The starting design is a helical minibinder of 94 residues that lies against strands and neighboring loops of its target, the ethanolamine utilization protein EutQ from Pseudomonadota. Nothing here was measured: every structure and outcome is a computed prediction.

Target sequence: MTTEKTLPRVMRFGDLAFQPREEKPEMAQLAEIVGEQDGTPLSAGYARLSNARIEWTVLYDEVVTVMEGSIKIHTPQGVLQAGPLDCIWLPAGTPLIYEAESALIHYCLHPSNWASARTAA

Starting binder sequence: SKNLTIEELKAKFEEIVELFLKSENVSEKYKASFRFVLDIFRDYVEKGEGLSAAKFGLDHVESALRFYGGLSEEILSKLRELAENLLNYIRANQ

Here is the predicted structure of the unmutated complex.
Amino acid sequence: MTTEKTLPRVMRFGDLAFQPREEKPEMAQLAEIVGEQDGTPLSAGYARLSNARIEWTVLYDEVVTVMEGSIKIHTPQGVLQAGPLDCIWLPAGTPLIYEAESALIHYCLHPSNWASARTAA
Amino acid sequence: SKNLTIEELKAKFEEIVELFLKSENVSEKYKASFRFVLDIFRDYVEKGEGLSAAKFGLDHVESALRFYGGLSEEILSKLRELAENLLNYIRANQ
């Protein structure tokens, strides 16, 4: 990783390499378009959810936009349901369950180094 | 490495949540979050999915240590101990 930001570019959706999620890989495929490797505190990408029920606590501030299908996000404050073009705000520290039969979402989150910052022995 | 059972971990988690619920130093948002996490933890344990319970529990305990404000040193110490115990369980069972 460099300390310099990479240059402006187009990330074509059709060229993205979706990779299975580390946990529950059959339920989610992810393609990051920008992140820590680009010298930015911003991370953004796409996730494709298939018959998914995925528990998580977000370690970042995140906005999720639904591009296709629909998603339910169970939170301590209730179930957030969203369809195409809807946005969901998820502040850092929110425990949740992502639930979707079929959805494509775009995410944007801060900070991009959330994973390296959590690394513990 | 210490090897608590998933039932012992559940009990330690329950003790911390009770401390949270009785504390005036923990916001209602944080109390709601821990209650939500404990309910899911319990569901995984009942289904025989202890590894999933521990991973989800650890994710949130680490989040609390990082993002919750105003926690007493007593609460922080108990959270760190719980995180260590959850991590040891994960390492022993993955």

On the binder's second helix, S33 and V37 meet target P95, F36 nestles among target H74, T75, P76, P95 and L96, I40 rests on target I97, and Y44 hydrogen-bonds to target E55. On the third helix, F56, H60 and F67 reach target residues from E55 to L59, while K55, D59 and E62 form salt bridges. The fourth helix meets the target's C-terminus. Each design below is made from, and compared with, the parent sequence, meaning the best one so far.

The first design is L87→I/R91→W, in the fourth helix, where L87 leans on target A121 and R91 hydrogen-bonds to that residue's backbone. In terms of predicted binding, the pair makes the binder far inferior to the parent sequence. The variant cannot be placed reliably on the target. Losing the hydrogen bond or disturbing the helix might be responsible, but the two changes cannot be separated.

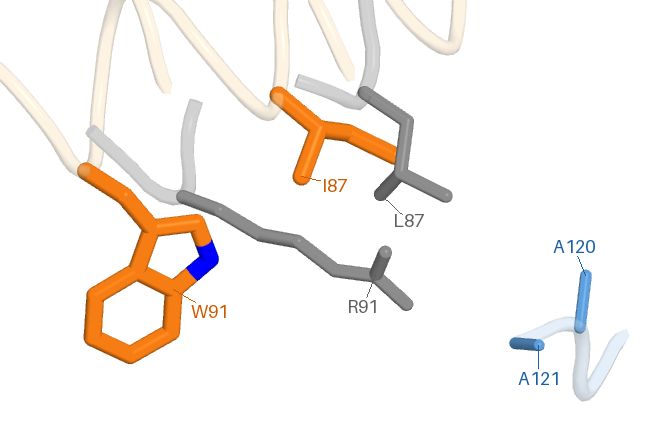
L87→I/R91→W is overlaid on the parent's pose near target A120 and A121, with old side chains gray, new ones orange and target residues blue. Dashes in these pictures mark polar contacts in a single prediction; a bond that most other predictions lack is treated as absent in the text.

F36→D/E62→Y alters both the ring lodged between target P76 and P95 and a glutamate paired with target R118. Set against the parent sequence, the variant is predicted to bind far worse. No trustworthy arrangement of the complex emerges. Burying a charged aspartate on a largely nonpolar patch is a likely cost, though Y62 may contribute.

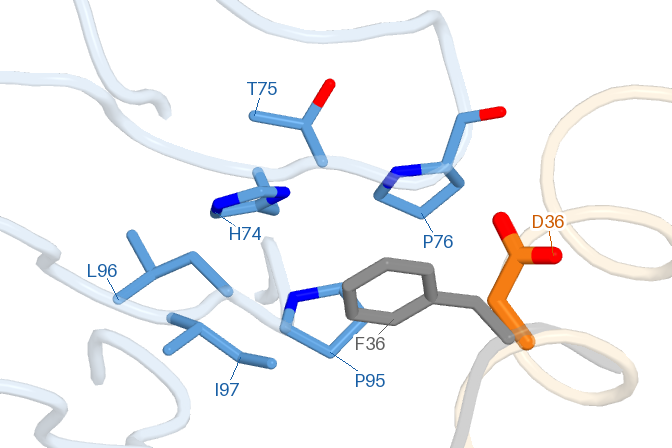
F36→D is overlaid on the parent's pose among target H74 to P76 and P95 to I97.

Modeled next is V37→I, at a valine touching target P95, and it appears to impair binding severely. I37 still touches the proline, so the contacts do not explain the drop. Possibly this spot has too little room for even one more carbon.

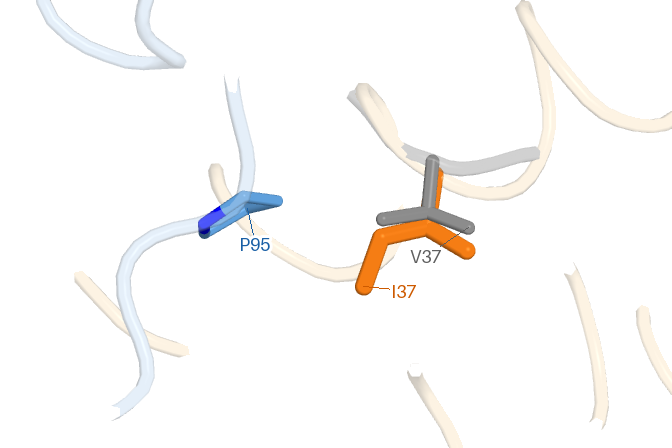
V37→I is shown beside target P95.

H60→F replaces a histidine that hydrogen-bonds to target T57 and lies against both T57 and P95. For predicted binding, the change makes the binder superior to the parent sequence, and it is carried forward. F60 gives up the hydrogen bond and stays on P95, while binder Y68 now contacts target G93 and bonds to its backbone. A nonpolar ring probably suits the proline better, and the added Y68 contact may help.

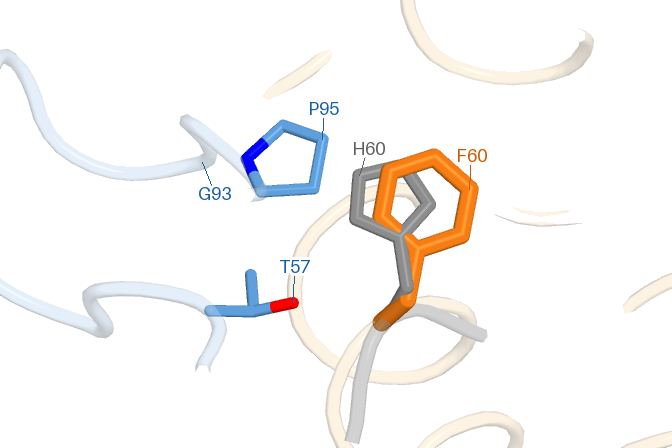
H60→F is shown with target T57, G93 and P95.

In D59→P/F67→Y, the outgoing aspartate pairs with target R118, and the phenylalanine covers target L59 and A92. Compared with the parent sequence, computed binding is about the same, so neither change is kept. Binder P59 sits on target W56, and Y67 adds a hydrogen bond to the backbone of target L59. These and a few new contacts nearby may simply offset the lost salt bridge and the strain of a proline in a helix.

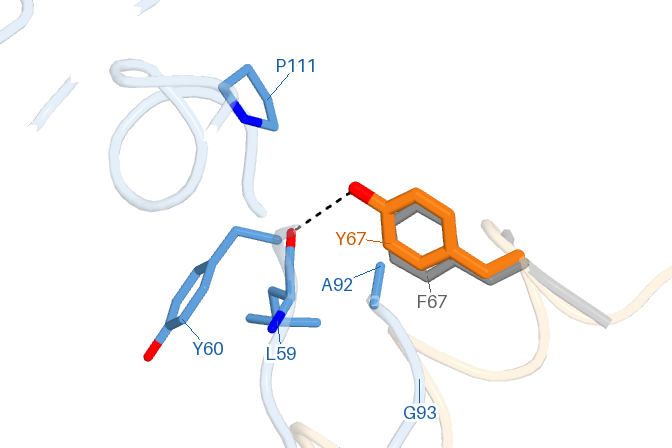
F67→Y is shown with target L59, Y60, A92, G93 and P111.

F36→Y adds a hydroxyl to the ring that contacts target H74 to P76 and P95 to I97. As modeled, it greatly weakens binding. Y36 hydrogen-bonds to the backbone of target H74 but no longer reaches L96 or I97. Accommodating the hydroxyl seems to pull the ring out of its seat, a reminder that a new hydrogen bond can cost more in packing than it returns.

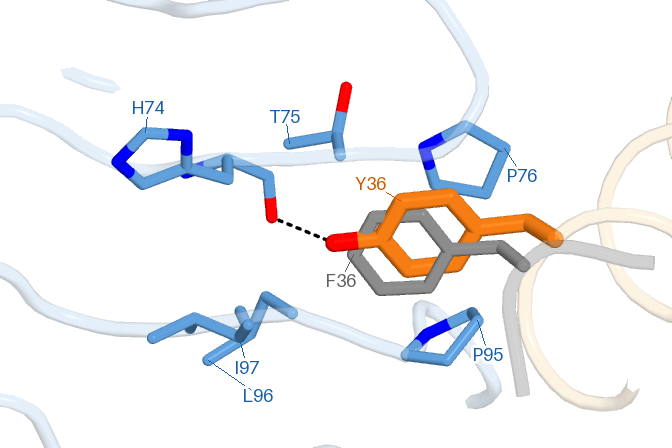
F36→Y is shown among target H74 to P76 and P95 to I97.

S33→Y/F56→H changes a serine on target P95 and a phenylalanine on target E55 and W56. In expected binding, this leaves the binder inferior to the parent sequence. Y33 extends to target P76 and H56 keeps both neighbors, so the contacts alone give no reason. Histidine may be too polar a partner for the tryptophan, or tyrosine too bulky at position 33.

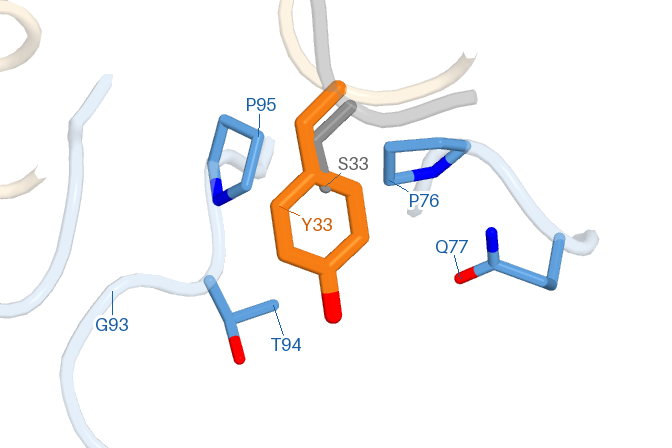
S33→Y is shown near target P76, Q77 and G93 to P95.

F56→L/E62→K replaces that same ring over target E55 and W56, along with the glutamate bridging to target R118. Against the parent sequence, predicted binding comes out weaker. L56 only grazes E55, and K62 trades the salt bridge for a hydrogen bond to the R118 backbone. Both designs that remove F56 lose ground, which suggests the ring matters, although a positive charge beside the arginine could also hurt here.

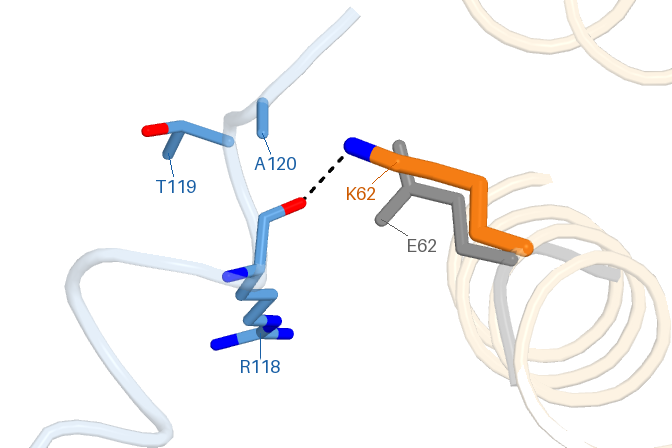
E62→K is shown with target R118, T119 and A120.

The next design, F60→I/L87→F, changes the ring on target P95 and a leucine that just brushes target A121. In the model it appears to impair binding. I60 still meets P95, but binder Y68 loses its hold on target G93, and F87 finds no lasting partner. Since the Y68 contact arrives with F60 and leaves with it, the ring may help position that tyrosine, though F87 could share the blame.

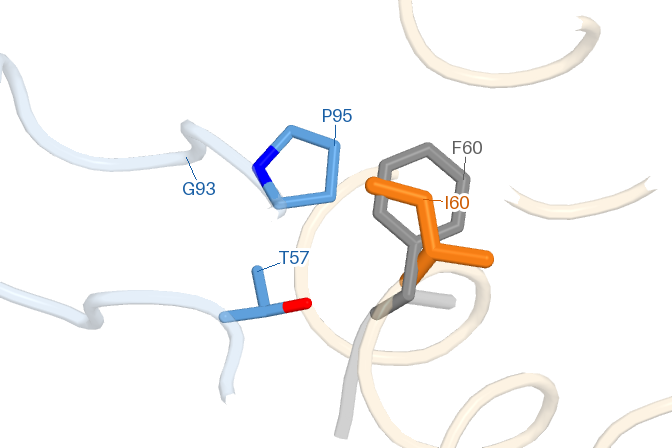
F60→I is shown with target T57, G93 and P95.

D59→L/S63→T replaces the aspartate paired with target R118 and a serine in faint contact with target T57, L59 and G93. In predicted binding, the binder is on par with the parent sequence, which stays in place. The new leucine lies on target W56 and T57, and T63 on target T57 and L59. Binder E62 also lets go of R118, so added packing apparently makes up for the salt bridges.

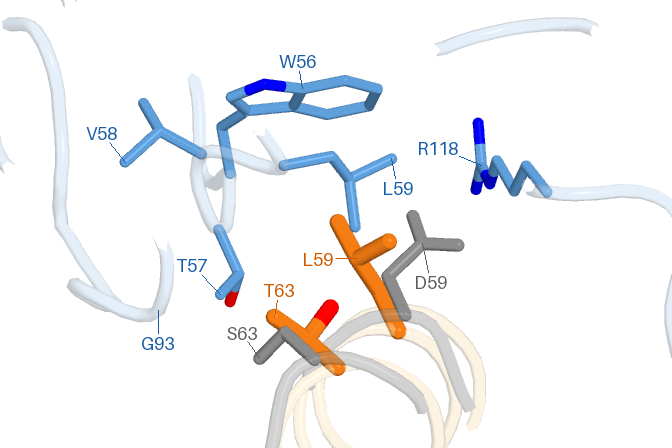
D59→L/S63→T is shown with target W56 to L59, G93 and R118.

F36→Q/D59→P removes the ring between target P76 and P95 and the aspartate facing target R118. When the variant is compared with the parent sequence, its computed binding is far inferior. It has no dependable placement on the target. Because P59 is tolerated in an earlier design, suspicion falls on Q36, a flexible polar side chain poorly suited to replace an aromatic anchor.

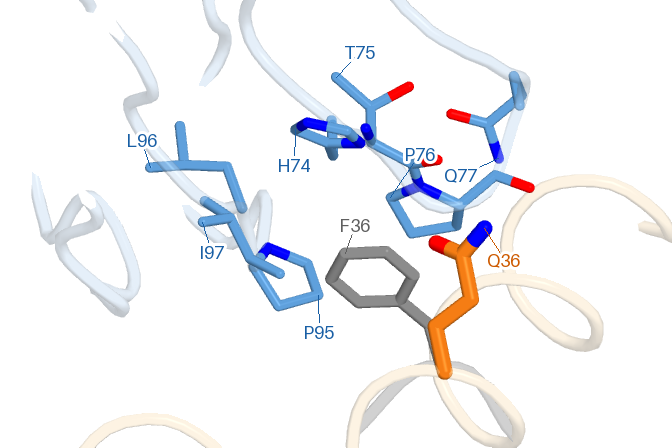
F36→Q is overlaid on the parent's pose among target H74 to Q77 and P95 to I97.

V37→A/D59→N trims the valine on target P95 and neutralizes the aspartate paired with target R118. The modeled effect is enhanced binding, and both changes enter the parent sequence. A37 scarcely reaches P95, while N59 lies against target W56 and T57 and hydrogen-bonds to the T57 backbone. Binder S63 also settles onto T57. The new bond may help, as may relief of crowding at position 37, which would fit the result with isoleucine. Neither is tested alone.

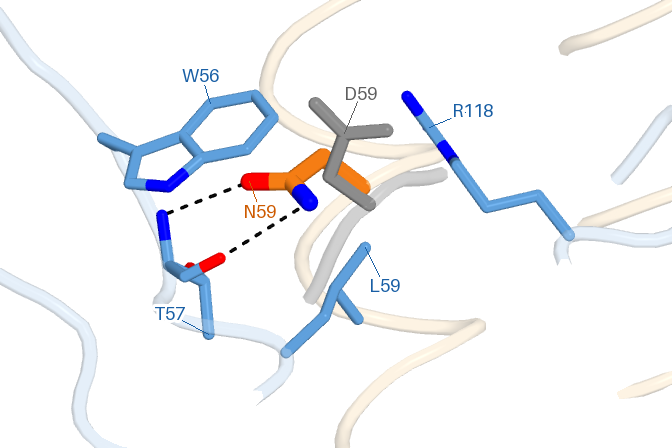
D59→N is shown with target W56, T57, L59 and R118.

Y44→H/E62→F changes the tyrosine hydrogen-bonded to target E55 and the glutamate paired with target R118. By predicted binding, the result falls below the parent sequence. H44 touches E55 without bonding to it, F62 rests against R118, and binder N59 loses its packing on target T57. Histidine is probably too short to replace the tyrosine hydroxyl, but the missing salt bridge may count too.

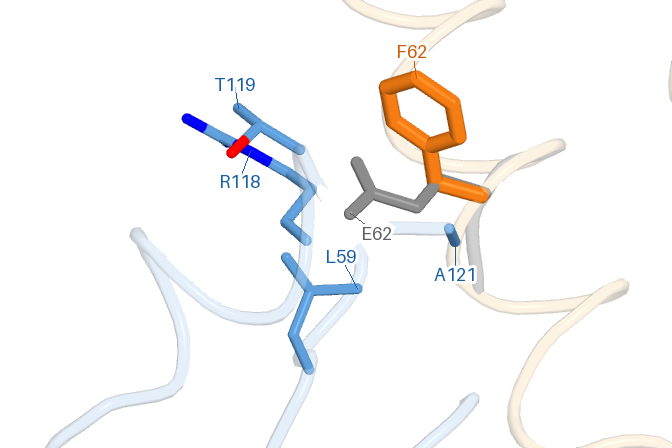
E62→F is shown with target L59, R118, T119 and A121.

L87→E puts a charge where leucine now skims target A120. Set against the parent sequence, the variant is about equal in computed binding and is not adopted. E87 makes no persistent contact with the target, suggesting that this position contributes little to the interface.

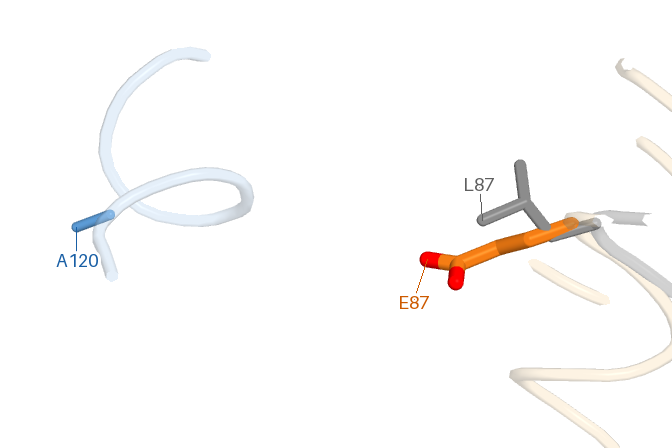
L87→E is shown near target A120.

N59→L replaces the asparagine that lies on target W56 and T57 and bonds to the T57 backbone. In the model it leaves binding essentially unaffected, and N59 stays. The leucine cannot make that bond but spreads across target W56, T57 and L59. Nonpolar contact and a hydrogen bond seem to be comparable ways of filling this site.

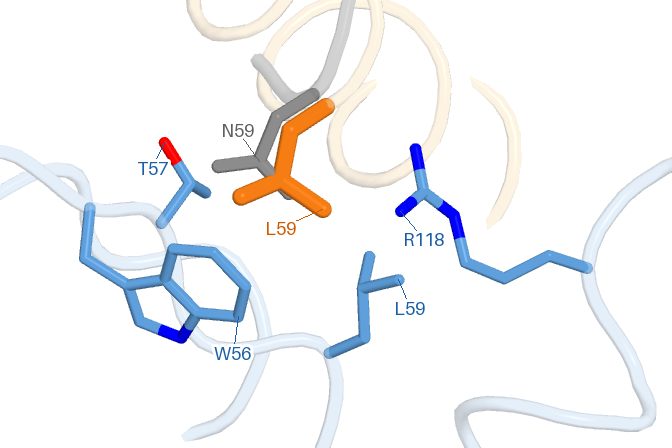
Binder N59→L is shown with target W56, T57, L59 and R118.

F67→Y, now on its own, alters the ring covering target L59, A92 and G93. In expected binding, it puts the binder level with the parent sequence, so F67 remains. Y67 again bonds to the backbone of target L59 and keeps its packing on L59 and A92, though not G93. The bond probably does little more than repay the cost of taking the hydroxyl out of water.

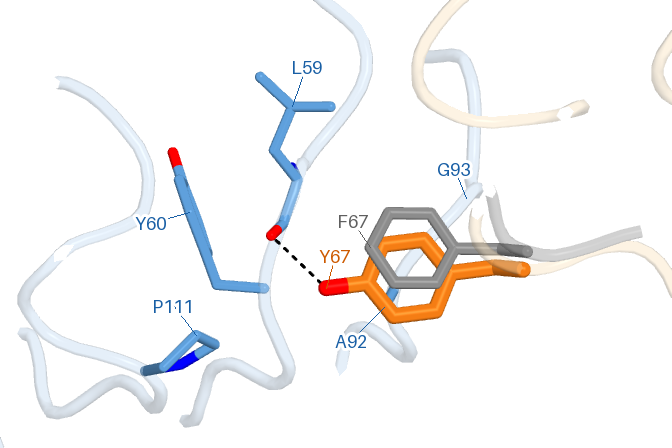
F67→Y is shown beside target L59, Y60, A92, G93 and P111.

L58→M/L87→M swaps two leucines, the first resting on target A121 and the second just reaching target A120. Predicted binding is indistinguishable from that of the parent sequence, which is retained. Neither methionine holds a steady contact, while binder R66 gains a hydrogen bond to the backbone of target A117. The target's tail may be mobile enough to exchange one light contact for another.

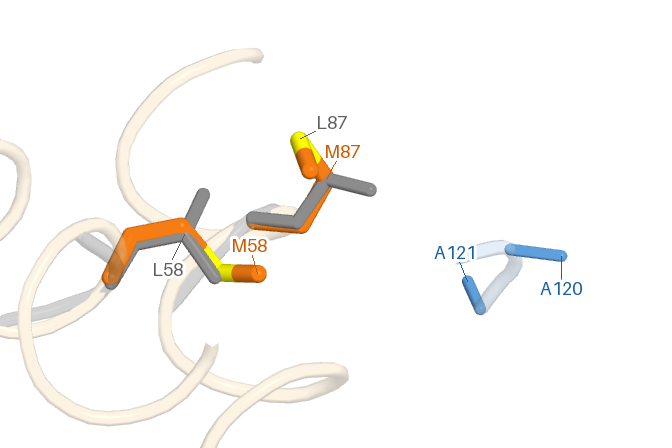
L58→M/L87→M is shown near target A120 and A121.

F20→A/S63→A changes a first-helix phenylalanine with no stable target contact and the serine on target T57. As modeled, the pair appears to enhance binding, and both changes are kept. A20 likewise does not engage the target and A63 still touches T57, so the contacts leave the gain unexplained. Alanine at 63 may favor the helix and avoid burying a hydroxyl, or A20 may shift how the binder's helices fit together.

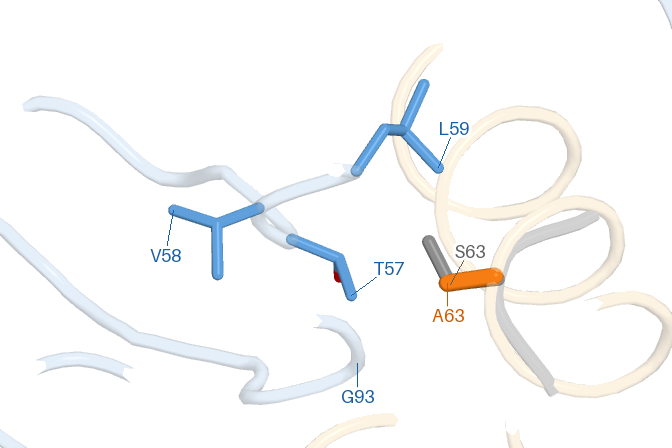
S63→A is shown with target T57, V58, L59 and G93.

This last design is the best overall. It carries F20→A/V37→A/D59→N/H60→F/S63→A, has a confidently modeled interface, and is predicted to bind far better than the start.

Final binder sequence: SKNLTIEELKAKFEEIVELALKSENVSEKYKASFRFALDIFRDYVEKGEGLSAAKFGLNFVEAALRFYGGLSEEILSKLRELAENLLNYIRANQ

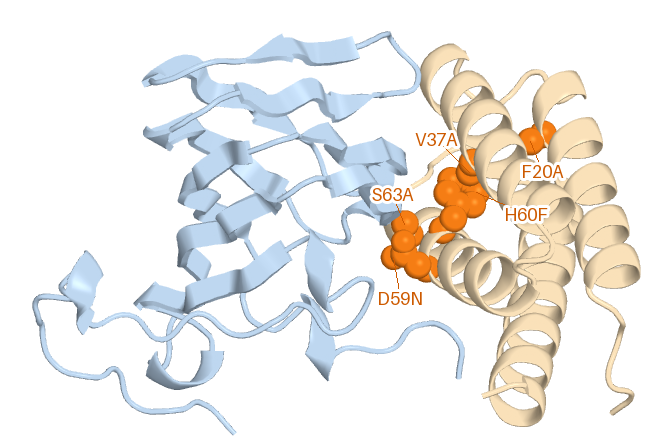
The whole final complex is shown with the target pale blue, the binder pale orange and the side chains that differ from the start as orange spheres.

Against EutQ, the predictions favor a binder that sets aromatic rings around target P95 and along the strand from E55 to T57. The clearest preference is for phenylalanine at binder position 36, where even tyrosine is very costly. Phenylalanine is also favored at 60, accompanied by the bond from binder Y68 to target G93. Binder F56 on target W56 and binder Y44 on target E55 look worth keeping, although that evidence comes from paired changes. The same caution applies to the small alanines at binder positions 37 and 63.

The predictions allow more freedom elsewhere on the binder: asparagine or leucine at 59, phenylalanine or tyrosine at 67, and several side chains at 87, while salt bridges to target R118 appear replaceable by packing. They argue against polar groups at 36, extra bulk at 37 and the loss of the phenyl rings at 56 and 60, and they give no reason to chase a hydrogen bond that unseats a well-packed side chain.